Client: The target is the PF08974 domain protein from Filifactor alocis.

Target sequence: MGIIANYNYLSNKDLKELKTFYSEKNEAFKETEEVNSDVKISLDLDKMWDVLHFVLTGTSGSEPIKNNPLSEAILGVTFIEEVEEFLSYTEKVRIQDIVSALRHFDIETAMETFSMKECQIANLYPDIWNDKEETDEIKEELTDYFYKLKDFYQKILEVNGNVTITIC

Starting nanobody, numbered sequentially: QVQLQESGGGLVQPGGSLRLSCAASGFTINDAALRWYRQAPGEEREFVAFIKRNSDSTNYADSVKGRFTISRDNGKNTLYLQMNSLKPEDTAVYFCVAWQNPLGYSWGQGTQVTVSS

The predicted pose of the binder on its target:
Amino acid sequence: MGIIANYNYLSNKDLKELKTFYSEKNEAFKETEEVNSDVKISLDLDKMWDVLHFVLTGTSGSEPIKNNPLSEAILGVTFIEEVEEFLSYTEKVRIQDIVSALRHFDIETAMETFSMKECQIANLYPDIWNDKEETDEIKEELTDYFYKLKDFYQKILEVNGNVTITIC
Amino acid sequence: QVQLQESGGGLVQPGGSLRLSCAASGFTINDAALRWYRQAPGEEREFVAFIKRNSDSTNYADSVKGRFTISRDNGKNTLYLQMNSLKPEDTAVYFCVAWQNPLGYSWGQGTQVTVSS
């Protein structure tokens, strides 16, 4: 399979429970069924989260950039490190900044300079960068995922929601 | 770049104590979530202890609660595991682990702890 990034609406109640549950004495991740089972707004970036982070910020998603709303759009703001899987959340107060950053990012211009070789040199996940014949298809997929990412955060903003992110 | 080097393992009698050290280079230890794991022969790696970045918040496996203490010294850029009241069941290779990114984490090479008469 692969390492897939999922983005979900997170209610204020669920955010509060998430903070309480993981901020104290718990040593292991409990199943987050409530987050996954009752989500009304969601996005699946599949395996493209690392390269999209690279396109947006110039660095791999293995290197989260603090206080950068483009990095935060992919990886989230606050990491819950008490669990072994990647889990993060972004509170509603930050969402407008993320929406604004995504709105000002010109994906079409970025795709004009997109380089499979640069992705290979950066060792981006997944390792698909040596097949030059796939370049145009990958650029189309990245463009589609970027617009889905913008749409997701815009929908979250409209309902004054929080976001939770899992990458596993 | 990022490197973790464990030390302080050895042979100890039941009821004894050891302090493991994990020296970090290539990053500031306070900026990463840090863990100790252990692996007995023929077993899978087992979580032992966790300390949160920029915090004194910790968690422990049930099997070591009250006996083991995780801590760090930012001045020496070193993670510690104080192991008291050691039992034969604690015999394992102990690994320190730093997590800084979503693609995985950095592991030390391990230090052997053997508890036997």
């Amino acid at each position: 399979m692969g390492i897939i990034a999922n983005y979900n609406y997170l209610s204020n109640k669920d955010l509060k429970e998430l903070k309480t549950f993981y901020s104290e004495k718990n040593e292991a991740f409990k199943e987050t069924e409530e987050v996954n089972s009752d989500v009304k707004i969601s996005l699946d970036l599949d395996k493209m989260w690392d390269v999209l982070h690279f396109v947006l910020t110039g660095t791999s998603g293995s290197e989260p950039i603090k206080n950068n709303p483009l990095s935060e759009a992919i990886l989230g703001v606050t990491f819950i490190e008490e669990v072994e899987e990647f889990l993060s959340y972004t509170e509603k107060v930050r969402i407008q900044d993320i929406v604004s950053a995504l709105r000002h990012f010109d994906i079409e211009t970025a795709m004009e300079t997109f380089s499979m070789k640069e992705c290979q040199i950066a060792n981006l996940y997944p390792d698909i960068w040596n097949d030059k014949e796939e370049t145009d298809e990958i650029k189309e997929e990245l463009t589609d995922y970027f617009y889905k990412l913008k749409d997701f955060y815009q929908k979250i903003l409209e309902v004054n929601g929080n976001v939770t992110i899992t990458i596993c | 770049q990022v490197q973790l080097q464990e030390s302080g393992g050895g042979l100890v009698q039941p009821g004894g104590s050891l302090r493991l050290s994990c020296a970090a280079s290539g990053f500031t230890i306070n900026d990463a979530a840090l863990r100790w794991y252990r692996q007995a022969p023929g077993e899978e790696r087992e979580f032992v202890a966790f300390i949160k970045r920029n915090s004194d918040s910790t968690n422990y496996a049930d099997s070591v609660k009250g006996r083991f203490t995780i801590s760090r010294d930012n001045g020496k850029n070193t993670l510690y595991l104080q192991m008291n009241s050691l039992k034969p069941e604690d015999t394992a290779v102990y690994f320190c682990v730093a997590w800084q990114n979503p693609l995985g984490y950095s592991w030390g090479q391990g230090t052997q702890v053997t508890v036997s008469s």

Consultant: All the structures and binding changes here come from computation, not measurement.

Client: The first step is N101I+L103K, in the nanobody's CDR3. What do the old residues touch?

Consultant: That is uncertain, since the starting design cannot be placed reliably on the target. With these swaps, predicted binding is weaker. The placement stays uncertain, so contacts offer no explanation.

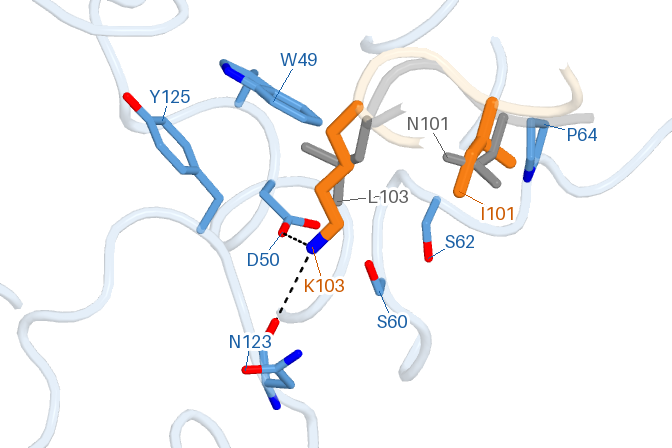
N101I+L103K near target W49, S62, P64 and Y125, with old side chains gray, new ones orange and target residues blue. Each close-up shows one of several predicted models, with close polar atoms joined by dashes; the text counts only contacts that most of the models share.

Client: What about R35K, in CDR1?

Consultant: R35 has no dependable contacts yet either. Lysine gives weaker predicted binding, again without a trustworthy pose. It keeps the positive charge, so charge alone may not be enough here.

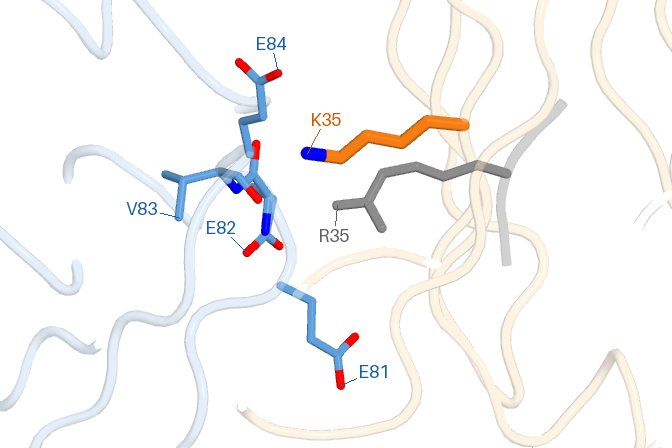
R35K beside target E81, E82, V83 and E84.

Client: And W99M, in CDR3?

Consultant: The partners of W99 are likewise unknown. Predicted binding is essentially unchanged. Methionine rests against target E81, but with no gain the starting design remains the baseline.

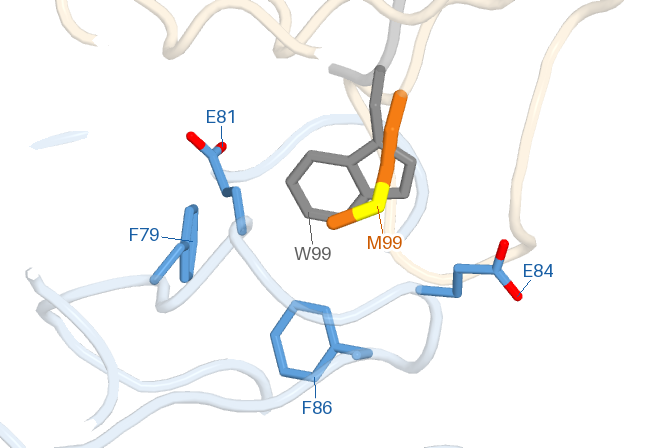
W99M with target F79, E81, E84 and F86.

Client: How does L103D do on its own?

Consultant: It replaces a leucine of uncertain placement with a short, acidic side chain, and predicted binding weakens. No reliable pose emerges, though both attempts to put a charge here have now fared worse.

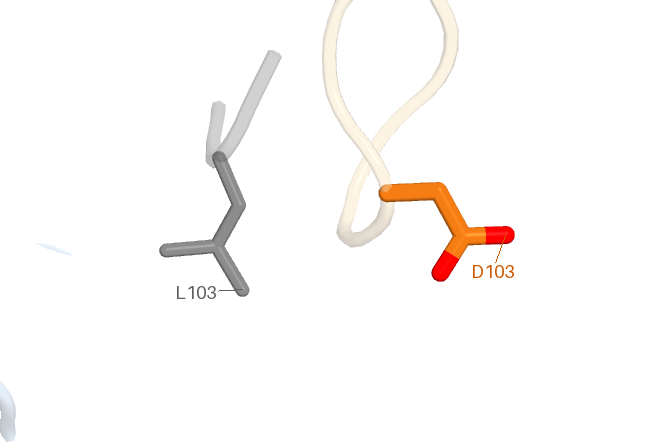
L103D, with the old binder overlaid on the new pose and no target residue near enough to show.

Client: Suppose the CDR3 swap is N101G.

Consultant: N101 has no established partner. Removing its side chain makes predicted binding stronger, and this becomes the baseline. The nanobody now has a definite pose, with G101 grazing target F86. So light a contact hardly explains the gain; glycine more likely lets the loop bend or approach in a way asparagine hinders.

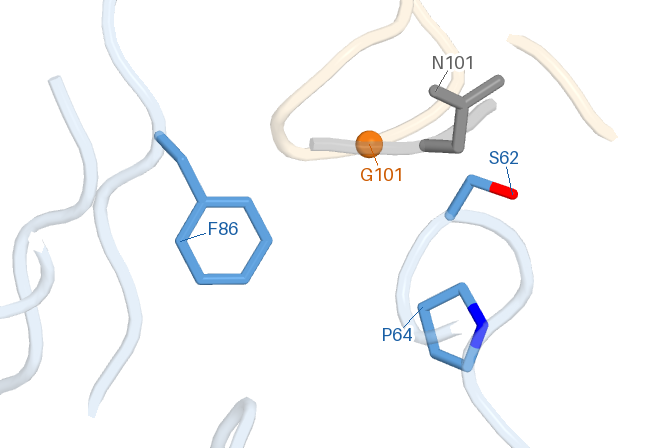
N101G near target S62, P64 and F86.

Client: What happens with G104N, further along that loop?

Consultant: G104 makes no consistent contact with the target. Predicted binding is stronger again, so the baseline now carries N101G+G104N. The new asparagine lies against target S62 and hydrogen-bonds to its backbone, plausibly anchoring CDR3.

Elsewhere, nanobody K52 gains a hydrogen bond to the target's F79 backbone, the nanobody's R53 backbone bonds to target E81, and nanobody W99 settles against F79. Nanobody N59 and P102 lose their packing on target K25 and I167, respectively.

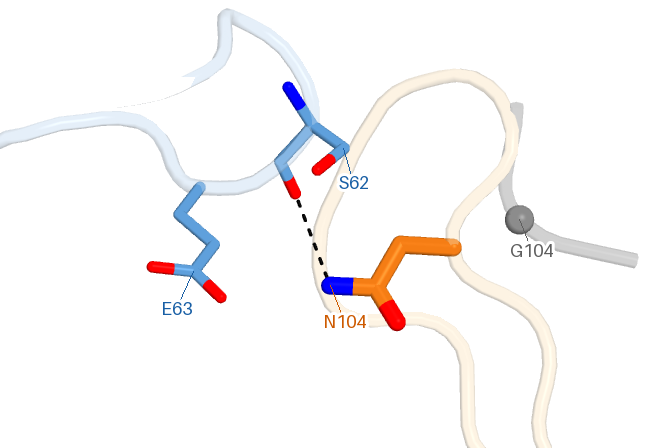
G104N beside target S62 and E63.

Client: Then W99R+Q100E, both in CDR3?

Consultant: W99 sits against target F79, E81 and F86, while Q100 only brushes target S62 and P64. The pair weakens predicted binding. R99 keeps F86 and hydrogen-bonds to the backbone of target E84 and E85, but leaves F79 and E81. E100 makes only glancing contacts, and nanobody R53 loses its backbone bond. Losing aromatic packing or adding acid near an acidic surface could each be responsible.

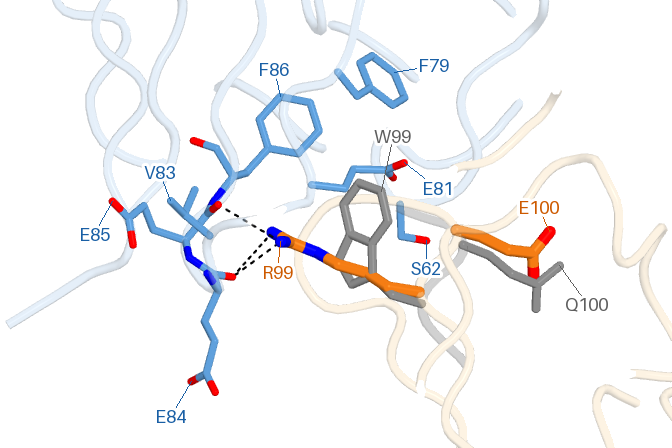
W99R+Q100E with target S62, F79, E81, E84, E85 and F86.

Client: What does F50E+L103F do?

Consultant: F50, in CDR2, leans on target E81 and E82, and L103 nestles among target I3, W49 and Y125. Predicted binding is much weaker, and the pose is no longer reliable. Glutamate may be repelled by the target's glutamates, and phenylalanine may be too bulky for the leucine's site. This step cannot separate the two.

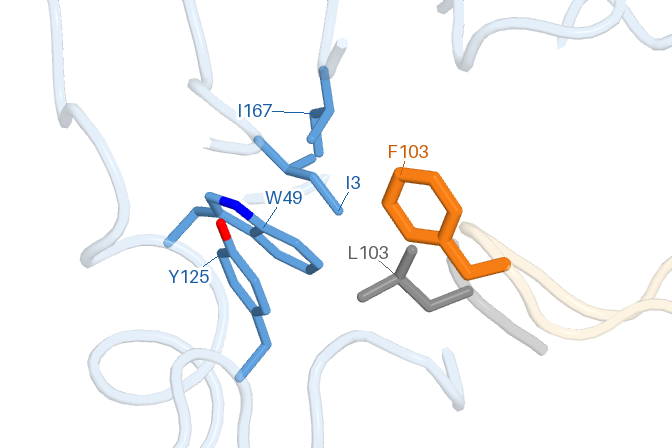
L103F among target I3, W49, Y125 and I167.

Client: How about R35Y+S57G?

Consultant: R35 hydrogen-bonds to the backbone of target E81, and S57, in CDR2, just skims target E82. The result is weaker predicted binding. Tyrosine keeps the backbone bond, but G57 has no lasting contact, and the nanobody's framework Y37 loses its hydrogen bond to target E84. Removing a positive charge beside so many glutamates may hurt, though the glycine could contribute.

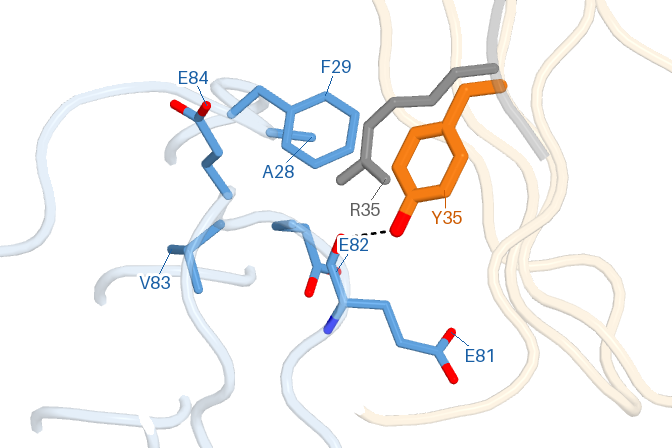
R35Y with target E81, E82, V83 and E84.

Client: And F50Y+N59D, in CDR2?

Consultant: F50 rests on target E81 and E82, while N59 lightly touches target K25 and E82. Predicted binding comes out weaker. Y50 hydrogen-bonds to both glutamates and D59 lies against K25. Nanobody D31 also gains a salt bridge to target K66, and nanobody P102 regains target I167. However, the bonds from nanobody Y37 to target E84 and nanobody K52 to target F79 disappear, so the new contacts may come at the expense of the overall fit.

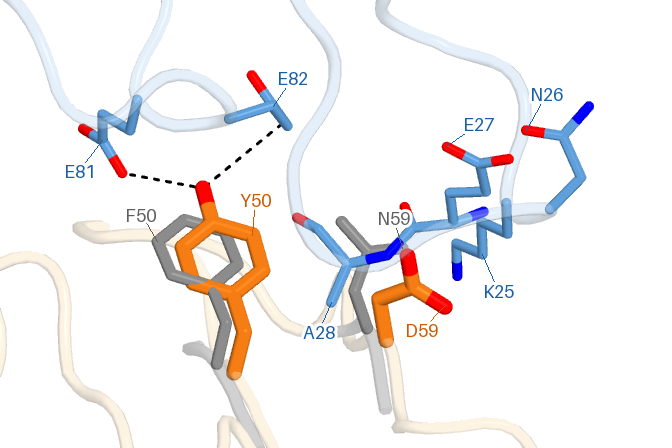
F50Y+N59D near target K25, E81 and E82.

Client: What about the modest-looking A33G+L103I?

Consultant: A33, in CDR1, sits against target E81, and L103 contacts target I3, W49 and Y125. Here predicted binding is weaker. Glycine only grazes E81, while isoleucine keeps the leucine's partners. Nanobody K52 and P102 even add packing on target E81 and I167. The lost methyl group or isoleucine's different branching could matter, but the contacts do not settle it.

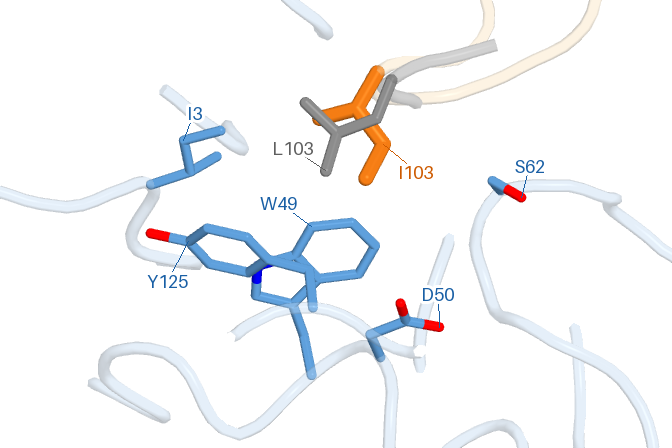
L103I with target I3, W49 and Y125.

Client: What if position 101 takes a small side chain, with G101S?

Consultant: In the baseline, G101 makes faint contact with target S62 and P64. Serine leaves predicted binding far weaker. It presses against both and hydrogen-bonds to the S62 backbone, while nanobody R35 and Y37 add contacts with target V83 and E84. Yet the K52, R53 and W99 contacts that arrived with G104N are lost. As glycine also beats asparagine, a side chain here probably disturbs how the nanobody seats.

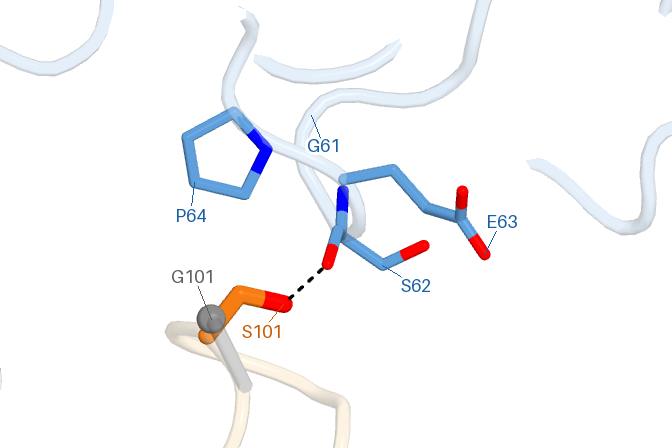
G101S beside target G61, S62, E63 and P64.

Client: How does K52M+N59Q fare in CDR2?

Consultant: K52 forms a salt bridge with target E82 and a hydrogen bond to the target's F79 backbone; N59 is at the fringe of target K25 and E82. Predicted binding becomes much weaker. Methionine can make neither interaction and merely brushes E81 and E82. Q59 rests on E82 and nanobody R35 reaches the target's V83 backbone, but nanobody R53 loses its backbone bond. The missing lysine charge is the likeliest cause, though it is not isolated.

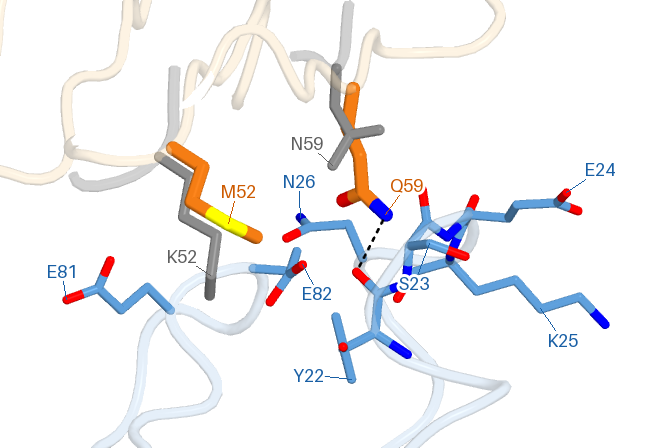
K52M+N59Q near target E24, K25, E81 and E82.

Client: And F50R+R53Y, which moves an arginine within CDR2?

Consultant: F50 lies on target E81 and E82. R53 holds E81 through packing, a salt bridge and a backbone hydrogen bond. Together the swaps give weaker predicted binding. R50 bonds to the E81 backbone, and Y53 keeps its own backbone bond and meets target F79, but the salt bridge is gone. Despite new contacts with target K66, nanobody A33 and R35 lose E81, and nanobody Y37 loses its bond to target E84. Where the charge sits seems to matter.

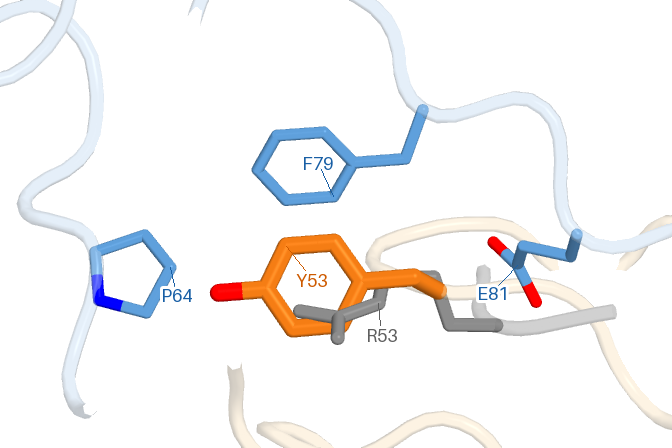
R53Y with target P64, F79 and E81.

Client: What does F50Y do alone?

Consultant: It adds just a hydroxyl to the ring that touches target E81 and E82. Predicted binding is far weaker, a larger drop than when N59D accompanies it. Y50 lies against E82 and hydrogen-bonds to it, but leaves E81, and nanobody K52 loses its bond to target F79. The extra length or polarity may be hard to accommodate.

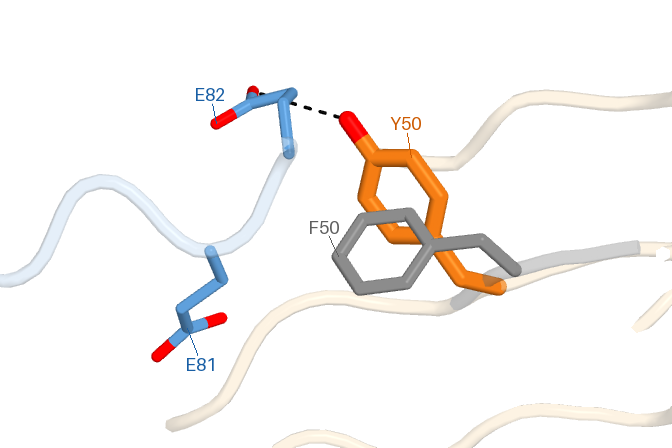
F50Y beside target E81 and E82.

Client: How about F50L+Q100R?

Consultant: F50 has those same glutamate partners, and Q100 skims target S62 and P64. This pair makes predicted binding stronger and joins the baseline. L50 contacts only E82, and R100 still just grazes S62 and P64. Nanobody Y37, K52 and P102 gain packing on target E84, E81 and I167, respectively, although K52 loses its F79 bond and nanobody W99 leaves E81. The smaller leucine may allow closer seating, and arginine may suit the acidic target, but neither can take sole credit.

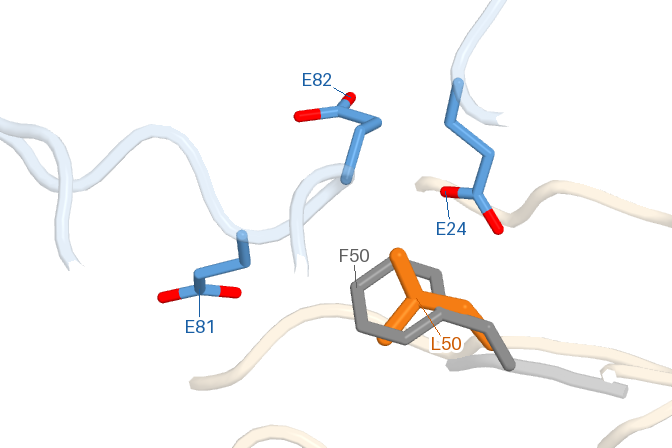
F50L near target E24, E81 and E82.

Client: And L34N, in CDR1?

Consultant: L34 has no persistent contact with the target. Predicted binding stays about the same, and asparagine finds no partner either. This position probably faces into the nanobody. The baseline keeps leucine.

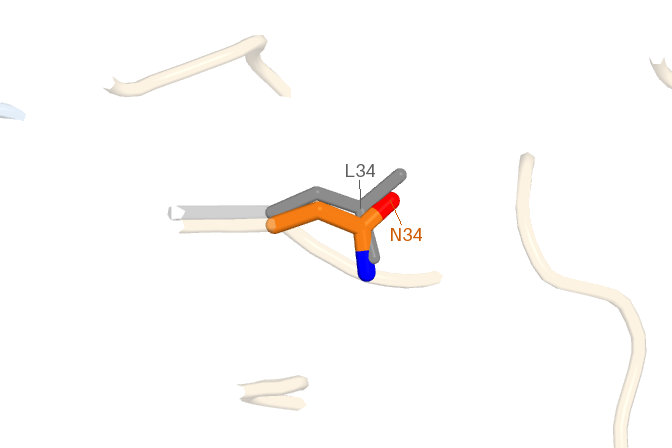
L34N, with no target residue close enough to appear.

Client: Which design is best overall?

Consultant: The one carrying F50L+Q100R+N101G+G104N. Its predicted binding is far stronger than the starting design's, with moderate confidence in the interface.

Its sequence is: QVQLQESGGGLVQPGGSLRLSCAASGFTINDAALRWYRQAPGEEREFVALIKRNSDSTNYADSVKGRFTISRDNGKNTLYLQMNSLKPEDTAVYFCVAWRGPLNYSWGQGTQVTVSS

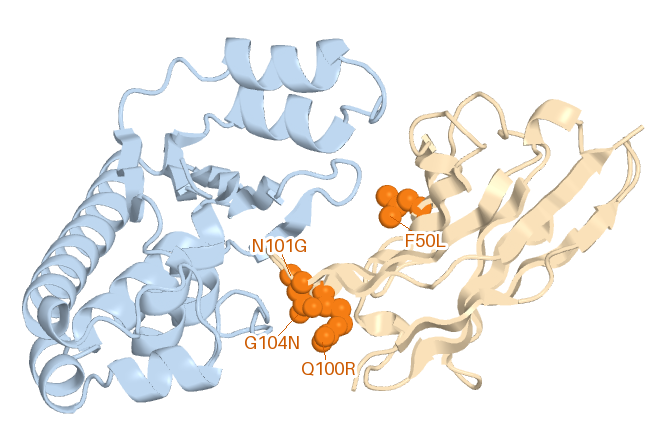
The final complex, with the target pale blue, the nanobody pale orange and the changed side chains as orange spheres.

Client: So what does this target want from a binder?

Consultant: The predictions favor positive and hydrogen-bonding side chains against its acidic loop, E81 to E84. Nanobody R53 and K52 form salt bridges with target E81 and E82, respectively. Nanobody R35, Y37 and Y105 add hydrogen bonds along that loop, A33 and L50 pack against it, and N59 bonds to target E24 nearby.

They also favor nonpolar CDR3 side chains on the neighboring hydrophobic surface: W99 on target F79 and F86, P102 on target W49, P64, F86 and I167, and L103 among target I3, W49 and Y125. Glycine is preferred at nanobody position 101, and asparagine at 104, where it bonds to the target's S62 backbone. Leucine at 50 and arginine at 100 are supported as a pair.

The predictions argue against a side chain at 101, tyrosine at 50, and lysine at 35 or aspartate at 103. Removing the charge at 35, 52 or 53 also looks unfavorable, though that evidence comes from paired swaps. Above all, they warn against judging a swap by its own new hydrogen bonds, since several swaps gain one while the interface loses contacts elsewhere.